Mutating a nanobody against a gamma-glutamylcyclotransferase family protein

The target is a gamma-glutamylcyclotransferase family protein from an unclassified Thiomicrorhabdus, possibly just one domain of it: MNLFTYGSLMFPEVWQRVVRGNYASRKAYVSGMRRFAVKDELYPAVVEGKVEDRVDGVLYGGLNESDLMLLDVFEGDQYVRQTVTVTLEGGETTQAEVYVFKAQFRNLLEDRDWDAGQFGLQYLQEFIQREKDNFDLSRID

The starting binder is a nanobody, numbered sequentially like the target: QVQLVETGGGLVQPGGSLRLSCTASGFSVSDYGMTWYRQAPGKQRELVAVIHKGDDRTNYTDSVRGRFTISRDNTKNMVYLQMNSLKPEDTAVYYCNVFLSESWGQGTQVTVSS

Folding the sequences together gives this model.
């Protein structure tokens, strides 16, 4: 099973916290989708877009069953996996799963793209720390 | 203090059933995804079942699907693993945990043998 990632899972520091296996990664993009920032969150979502829309991301290949189960828990109930065609560097295409935001939560999206560069430079460590401190809410306040 | 204690393991014959319990303290099981793992002697710990945060959606590895059921009781702050149609290959120490936690309890031993 291949997985196309477009948000926090593109970053090894996040990916390695969720999955237990080692998977090759390659740059890729998907056409016909748009990425948005999620209100009050550090992570993004994608929805179906126009045919000319595209989302750049990272393709992970050969995921095992248990790691997909962990990824589903990580993504939660606002997302559903869908099969899409992704394009790799050099024009090769392949099938992959992608986590798509459910239509019923569309109102949670901001009308702006999620900035992967900003996330990596400014918010990655905060995102990871929030995940590490899940049991001690006093550290957040 | 965050703590998870697994109980309910034991010796059972092939085809039998056991119900494992996981008692949580220091946090609410309703606020997190919860997991069961198992570790047989000489093998790596492996995922068995998950229950999602909020909507109680569940999933299982293929080796146990249709035989095991994960559930939780938010009022008792407990997570369960109902194990039916047990096989010798289910013999392991079983651990419950919070999703993504790196801290493990003692677990509970399940032995399936005639």

All structures and binding effects here are computed predictions that only experiments could confirm.

1. Would D31N+H52W hurt the binder's grip on the target? Yes, it is predicted to weaken binding. In CDR2, His52 rests against the target's Asp72 and Val73. The larger Trp keeps Val73 but trades Asp72 for Gly76 and Asp77, and the binder's Arg57 gains a salt bridge to Asp77. CDR1 residue 31 has no lasting contact either way. The extra contacts bring no benefit, perhaps because Trp fits poorly, and the starting design stays.

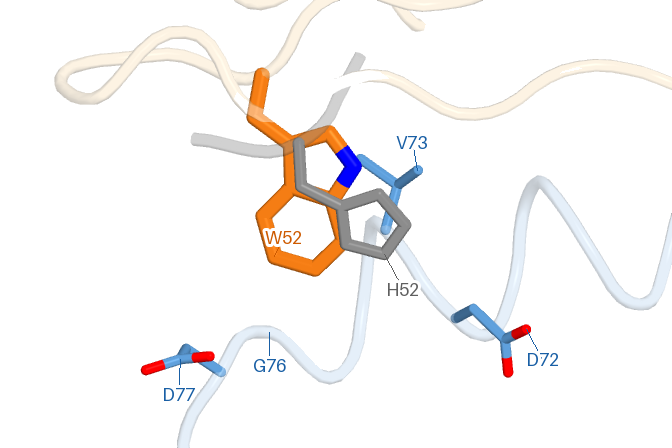
H52W beside target Asp72, Val73, Gly76 and Asp77, with the old side chain gray, the new one orange and target residues blue. Each close-up shows one of several predicted models, with close polar atoms joined by dashes; the text follows the consensus of the predictions, so the two can differ.

2. Keep or cut Y32R+N59D, or does it make no difference? Keep, since predicted binding improves. In CDR1, Tyr32 lies against the target's Asn134 and Phe135, while Arg gives up Phe135 and hydrogen-bonds to the Asn134 backbone. In CDR2, residue 59 still touches the target's Met69, though Asp puts a negative charge near the target's Asp72. Neither mutation can take sole credit, and both go forward in the best design so far.

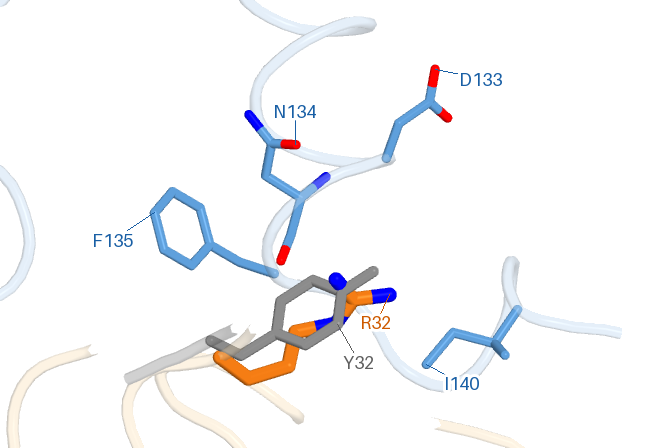
Y32R with target Asp133, Asn134, Phe135 and Ile140.

3. Is H52Y+V98Y tolerated without loss of affinity? No, predicted affinity falls sharply. Tyr52 keeps the target's Val73 but loses Asp72. In CDR3, Tyr98 touches the target's Leu137 just as Val did, while the binder's Val2 loses the target's Ile140. Both side chains grow without finding new partners, so crowding is a plausible cause.

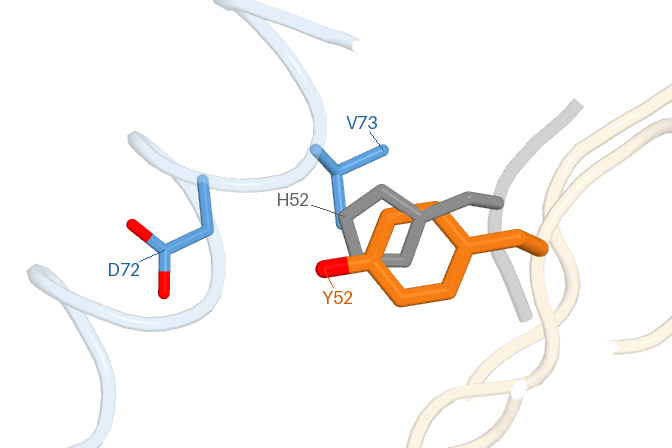
H52Y with target Asp72 and Val73.

4. How does V50W+F99V affect recognition of the target? Predicted recognition suffers badly. Val50 in CDR2 normally touches the target's Met69 and Val73, while Phe99 in CDR3 covers its Leu70, Val73, Phe74 and Phe135. The mutant cannot be placed reliably, so its contacts are unknown. Adding bulk at one spot and removing it at another may spoil the fit to this hydrophobic patch.

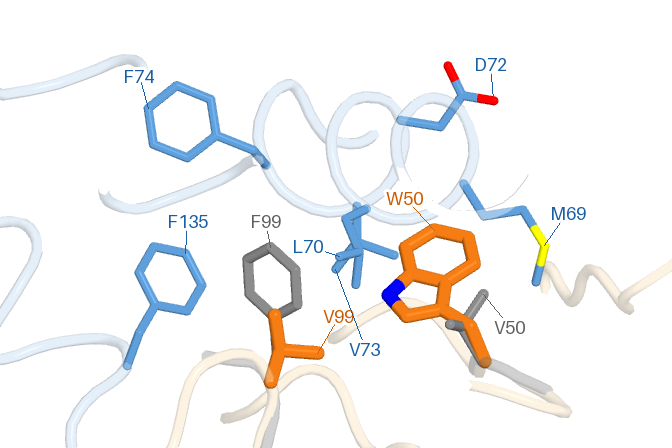
V50W+F99V laid onto the earlier design's pose, with target Met69, Leu70, Val73, Phe74 and Phe135.

5. Does F99H+S101I make the binder less effective? No, it is predicted to bind about equally well. His99 retains the target's Leu70, Val73 and Phe74 and hydrogen-bonds to the Leu70 backbone. It loses Phe135, which the binder's Val98 and Ile101 now touch. Ile101, also in CDR3, reaches the target's Arg139 too, but leaves Ser101's partner, Leu137. These gains and losses may cancel, and neither mutation is adopted.

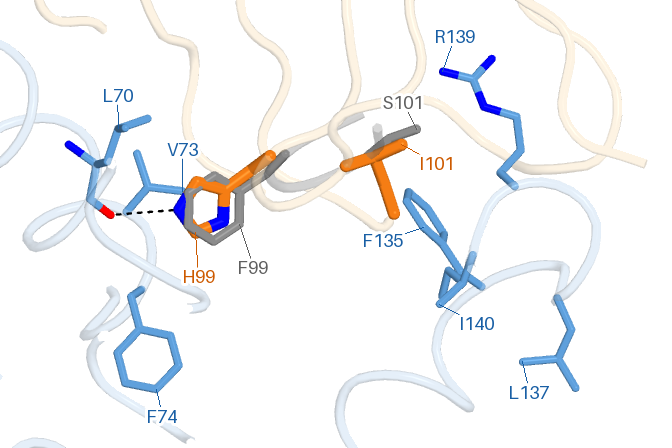
F99H+S101I with target Leu70, Val73, Phe74, Phe135, Leu137 and Arg139.

6. Would R57Y+S103D loosen the binder's hold? Yes, the prediction is weaker binding. Arg57 in CDR2 hydrogen-bonds to the backbone of the target's Gly76, despite lying near the target's positive Lys102. Tyr57 makes no lasting contact, and neither does Ser or Asp at CDR3 position 103. The lost hydrogen bond is the visible suspect, though the added negative charge could also matter.

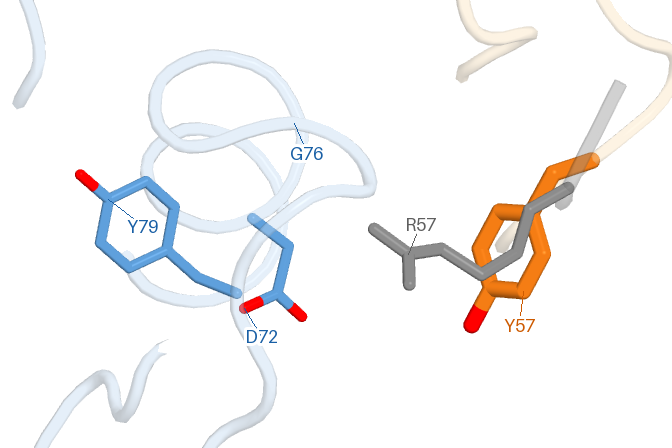
R57Y with target Asp72, Gly76 and Tyr79.

7. What is the call on R32Y+H52F: keep, cut or indifferent? Cut, as computed binding worsens. Restoring Tyr32 replaces the hydrogen bond to the target's Asn134 backbone with simple contact against Asn134 and Leu137. Phe52 touches the target's Asp72 and Val73 just as His does, but lacks the ring nitrogens that may suit an acidic neighbor. Either change could be responsible.

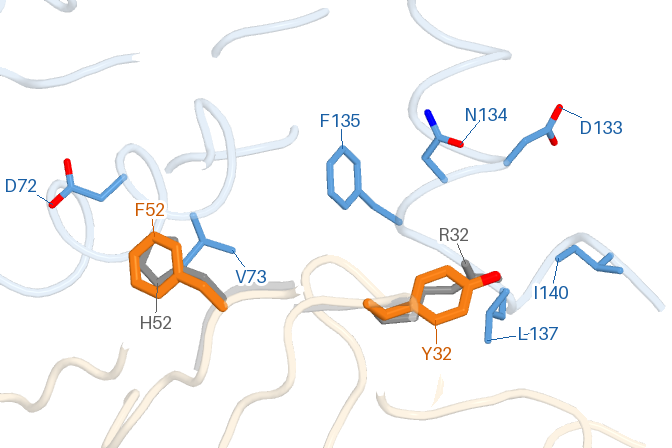
R32Y+H52F with target Asp72, Val73, Asn134, Phe135 and Leu137.

8. Can the binder take R32Y+H52R without losing affinity? No, some predicted affinity is lost. Tyr32 now leaves the target's Asn134 for Phe135 and Asp136, hydrogen-bonding to the Asp136 backbone. Arg52 keeps the target's Val73 and forms a salt bridge with Asp77, but loses Asp72. The new polar contacts look attractive, yet apparently fail to replace what is given up.

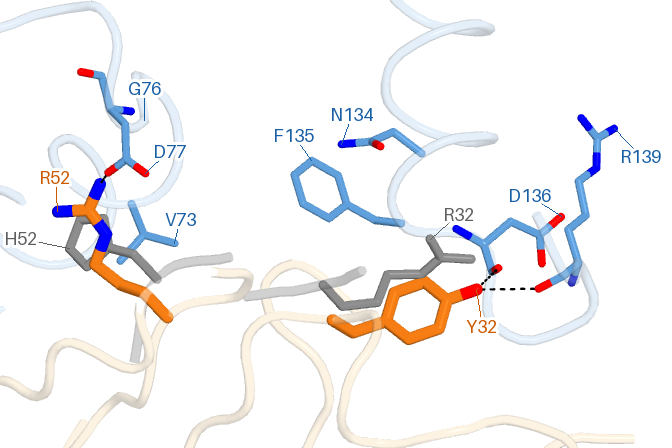
R32Y+H52R with target Val73, Asp77, Asn134, Phe135 and Asp136.

9. What does S101R+E102Q do to recognition? It is predicted to suffer greatly. Arg101 touches the target's Leu137 as Ser did, and Gln102 only grazes its Arg20 and Leu137, where Glu had no lasting contact. Elsewhere, the binder's Arg32 slips from the target's Asn134 to Asp133, losing its hydrogen bond, and Phe99 loses the target's Phe135. Making CDR3 longer-armed and more positive here seems to unsettle nearby contacts.

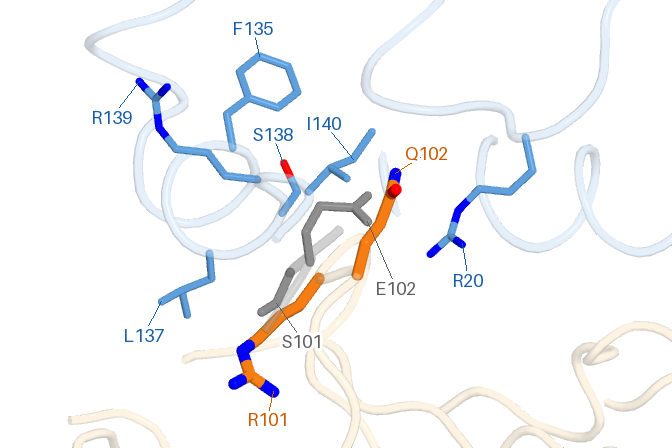
S101R+E102Q with target Arg20, Phe135, Leu137 and Arg139.

10. Does D31N+R32Y render the binder less effective? No, modelled binding is about the same, and the best design so far stands. Residue 31 again has no lasting contact. Tyr32 exchanges Arg's hydrogen bond to the target's Asn134 for contact with Phe135 and Leu137. Unless Asn31 compensates, that bond is dispensable, which points toward residue 52 as the source of the losses in mutants 7 and 8.

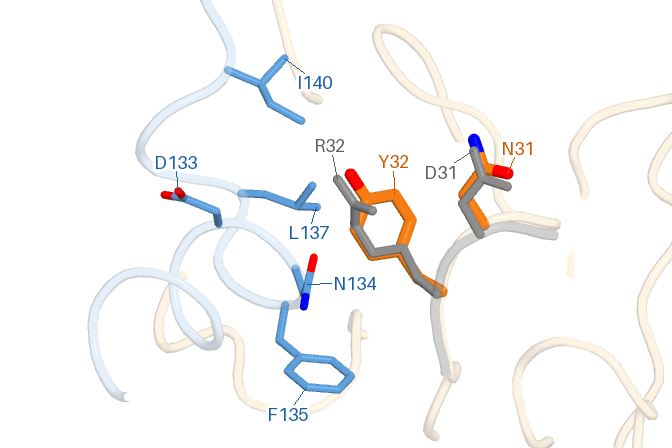
D31N+R32Y with target Asn134, Phe135 and Leu137.

11. Would G26S+F99I hurt the binder's grip? Yes, binding is expected to weaken. CDR1 residue 26 only brushes the target's Ile140 as Gly or Ser, but the binder's Val2 loses its contact there. Ile99 keeps the target's Leu70, Val73 and Phe135 and misses Phe74. A branched side chain may cover this patch less well than a flat ring, although Ser26 could share the blame.

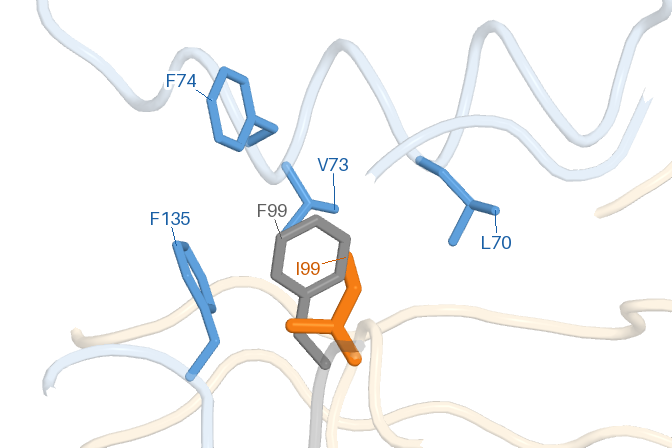
F99I with target Leu70, Val73, Phe74 and Phe135.

12. Is G33A+D59N one to keep, cut or shrug at? Cut, because predicted binding is much worse. Ala33 in CDR1 only grazes the target's Val73, as Gly did. Asn59 still touches the target's Met69 and removes the like-charge pairing with Asp72. However, the binder's Arg32 loses the target's Asn134, and Val50 loses Met69. The added methyl may displace its neighbors, or Asp59 may help in a way its contacts do not reveal.

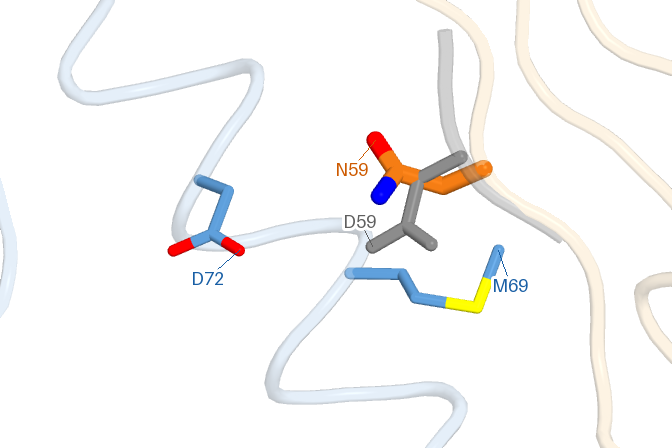
D59N with target Met69 and Asp72.

13. Is F27Y+F99Y tolerated with affinity intact? No, computed affinity drops. Each mutation adds just a hydroxyl. In CDR1, Tyr27 keeps the target's Leu137 but loses Ile140. Tyr99 retains all of Phe99's partners and adds hydrogen bonds to the target backbone at Leu70 and Phe74. Those bonds may not repay the cost of burying the hydroxyl, or the loss may come from position 27.

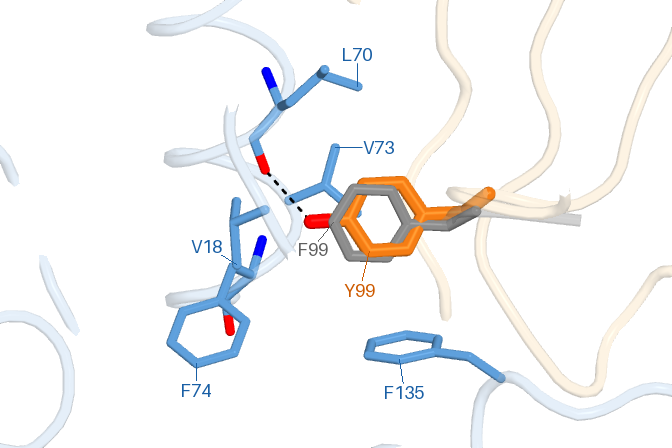
F99Y with target Val18, Leu70, Val73, Phe74 and Phe135.

14. How well is the target recognized after D55G+S101H? Predicted recognition improves. Asp55 in CDR2 sits close to the target's negative Asp77, and Gly removes that charge without making a contact of its own. The binder's Arg57 now forms a salt bridge with Asp77 and is no longer close to the target's Lys102. His101 keeps the target's Leu137 and adds Asp136. Relieved repulsion and wider contact could both help, and the pair joins the best design so far.

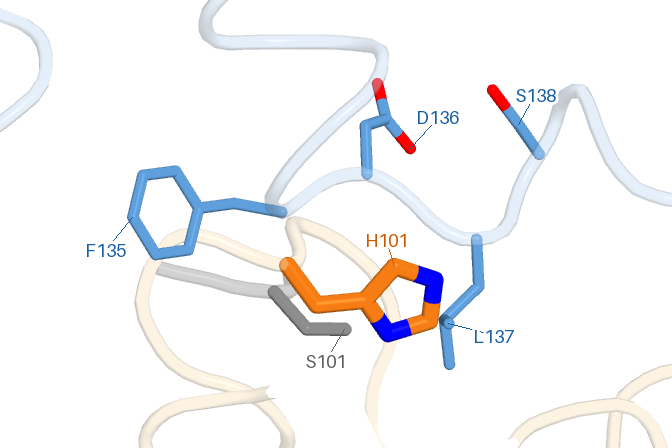
S101H with target Phe135, Asp136, Leu137 and Ser138.

15. Does F99W+E102I make the binder less effective? Yes, far less in the prediction. Before the change, Phe99 fits against the target's Leu70, Val73, Phe74 and Phe135, while Glu102 just skims its Arg17. No dependable binding arrangement emerges for the mutant. Trp may be too large for the site, though replacing a charged CDR3 residue with a greasy one could also contribute.

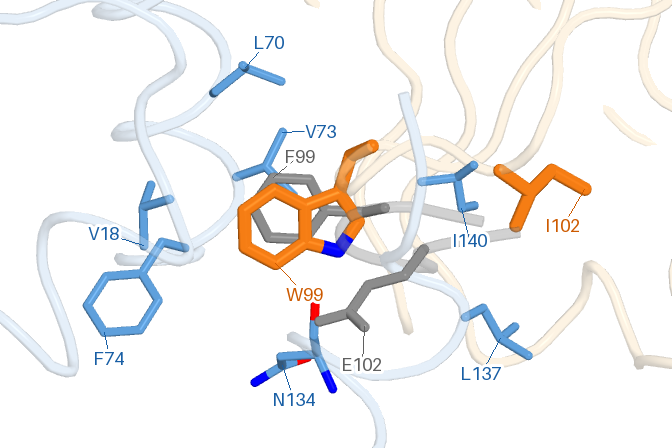
F99W+E102I with target Val18, Leu70, Val73, Phe74 and Leu137.

16. Would H52F+L100K weaken the binder's hold? Yes, it is predicted to weaken severely. His52 normally meets the target's Asp72 and Val73, and Leu100 in CDR3 lies against its Phe135. The mutant's position on the target is too uncertain to read contacts from. Phe52 accompanied a smaller loss earlier, so putting charged Lys at a hydrophobic contact may add to the damage.

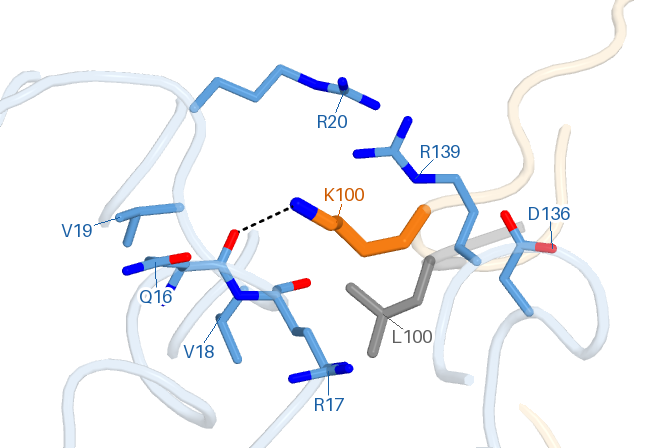
L100K with target Arg17, Val18, Arg20, Asp136 and Arg139.

17. Keep, cut or indifferent on G33Y+D59I? Cut, as modelled binding is far worse. Tyr33 reaches the target's Val73 and Phe135, where Gly only brushed Val73. Ile59 keeps the target's Met69 without a charge near Asp72. The binder's framework Leu47 swaps its packing against the target's Ser66 for a backbone hydrogen bond, and Arg32 again loses the target's Asn134. As in mutant 12, a larger residue 33 and the loss of Asp59 come together, so their effects cannot be separated.

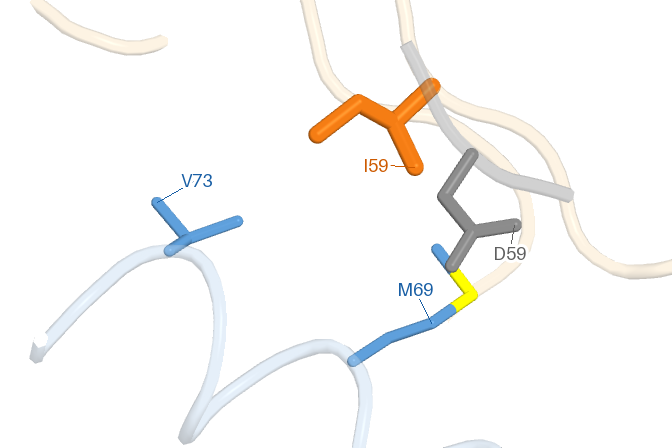
D59I with target Met69 and Val73.

The best design overall is mutant 14, which carries Y32R+D55G+N59D+S101H. It has a confidently modelled interface and is predicted to bind far better than the starting nanobody: QVQLVETGGGLVQPGGSLRLSCTASGFSVSDRGMTWYRQAPGKQRELVAVIHKGGDRTDYTDSVRGRFTISRDNTKNMVYLQMNSLKPEDTAVYYCNVFLHESWGQGTQVTVSS

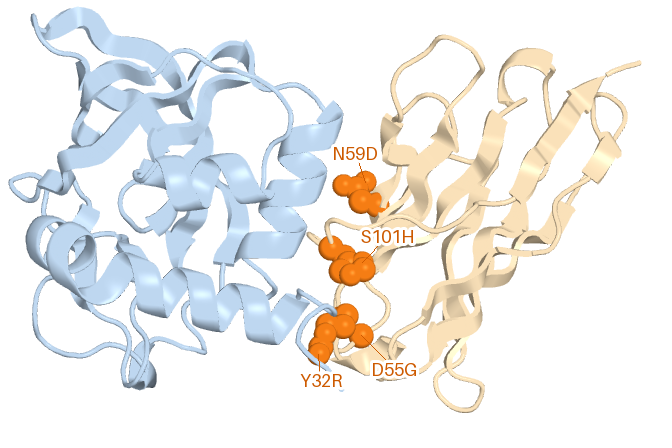
The whole final complex, with the target pale blue, the binder pale orange and side chains that differ from the start as orange spheres.

The predictions favor a close hydrophobic fit over the target's helical Met69, Leu70, Val73 and Phe74 and nearby Phe135, supplied by the binder's Leu47, Val50, Phe99 and Leu100. Position 99 seems to want a medium-sized ring: Phe, or His when paired with Ile101. On one flank, the binder's Val2, Phe27, Val98 and His101 cover the target's Leu137, with Val2 also reaching Ile140. On the other, the framework's Arg65 pairs with the target's Glu65, though that contact is never tested.

Around the target's acidic Asp72 and Asp77, the predictions favor binder His52, Arg57 and an uncharged Gly55. They also favor keeping Gly33 and Asp59 together, despite the like charge beside Asp59. Binder position 32 appears to accept Arg or Tyr.

The changes to avoid, judging from these paired mutations, are extra bulk at binder positions 33, 50, 52, 98 and 99, a smaller aliphatic residue at 99, and positive charge at 100 or 101. An added hydrogen bond or salt bridge often fails to improve predicted binding, so preserving the existing fit comes first.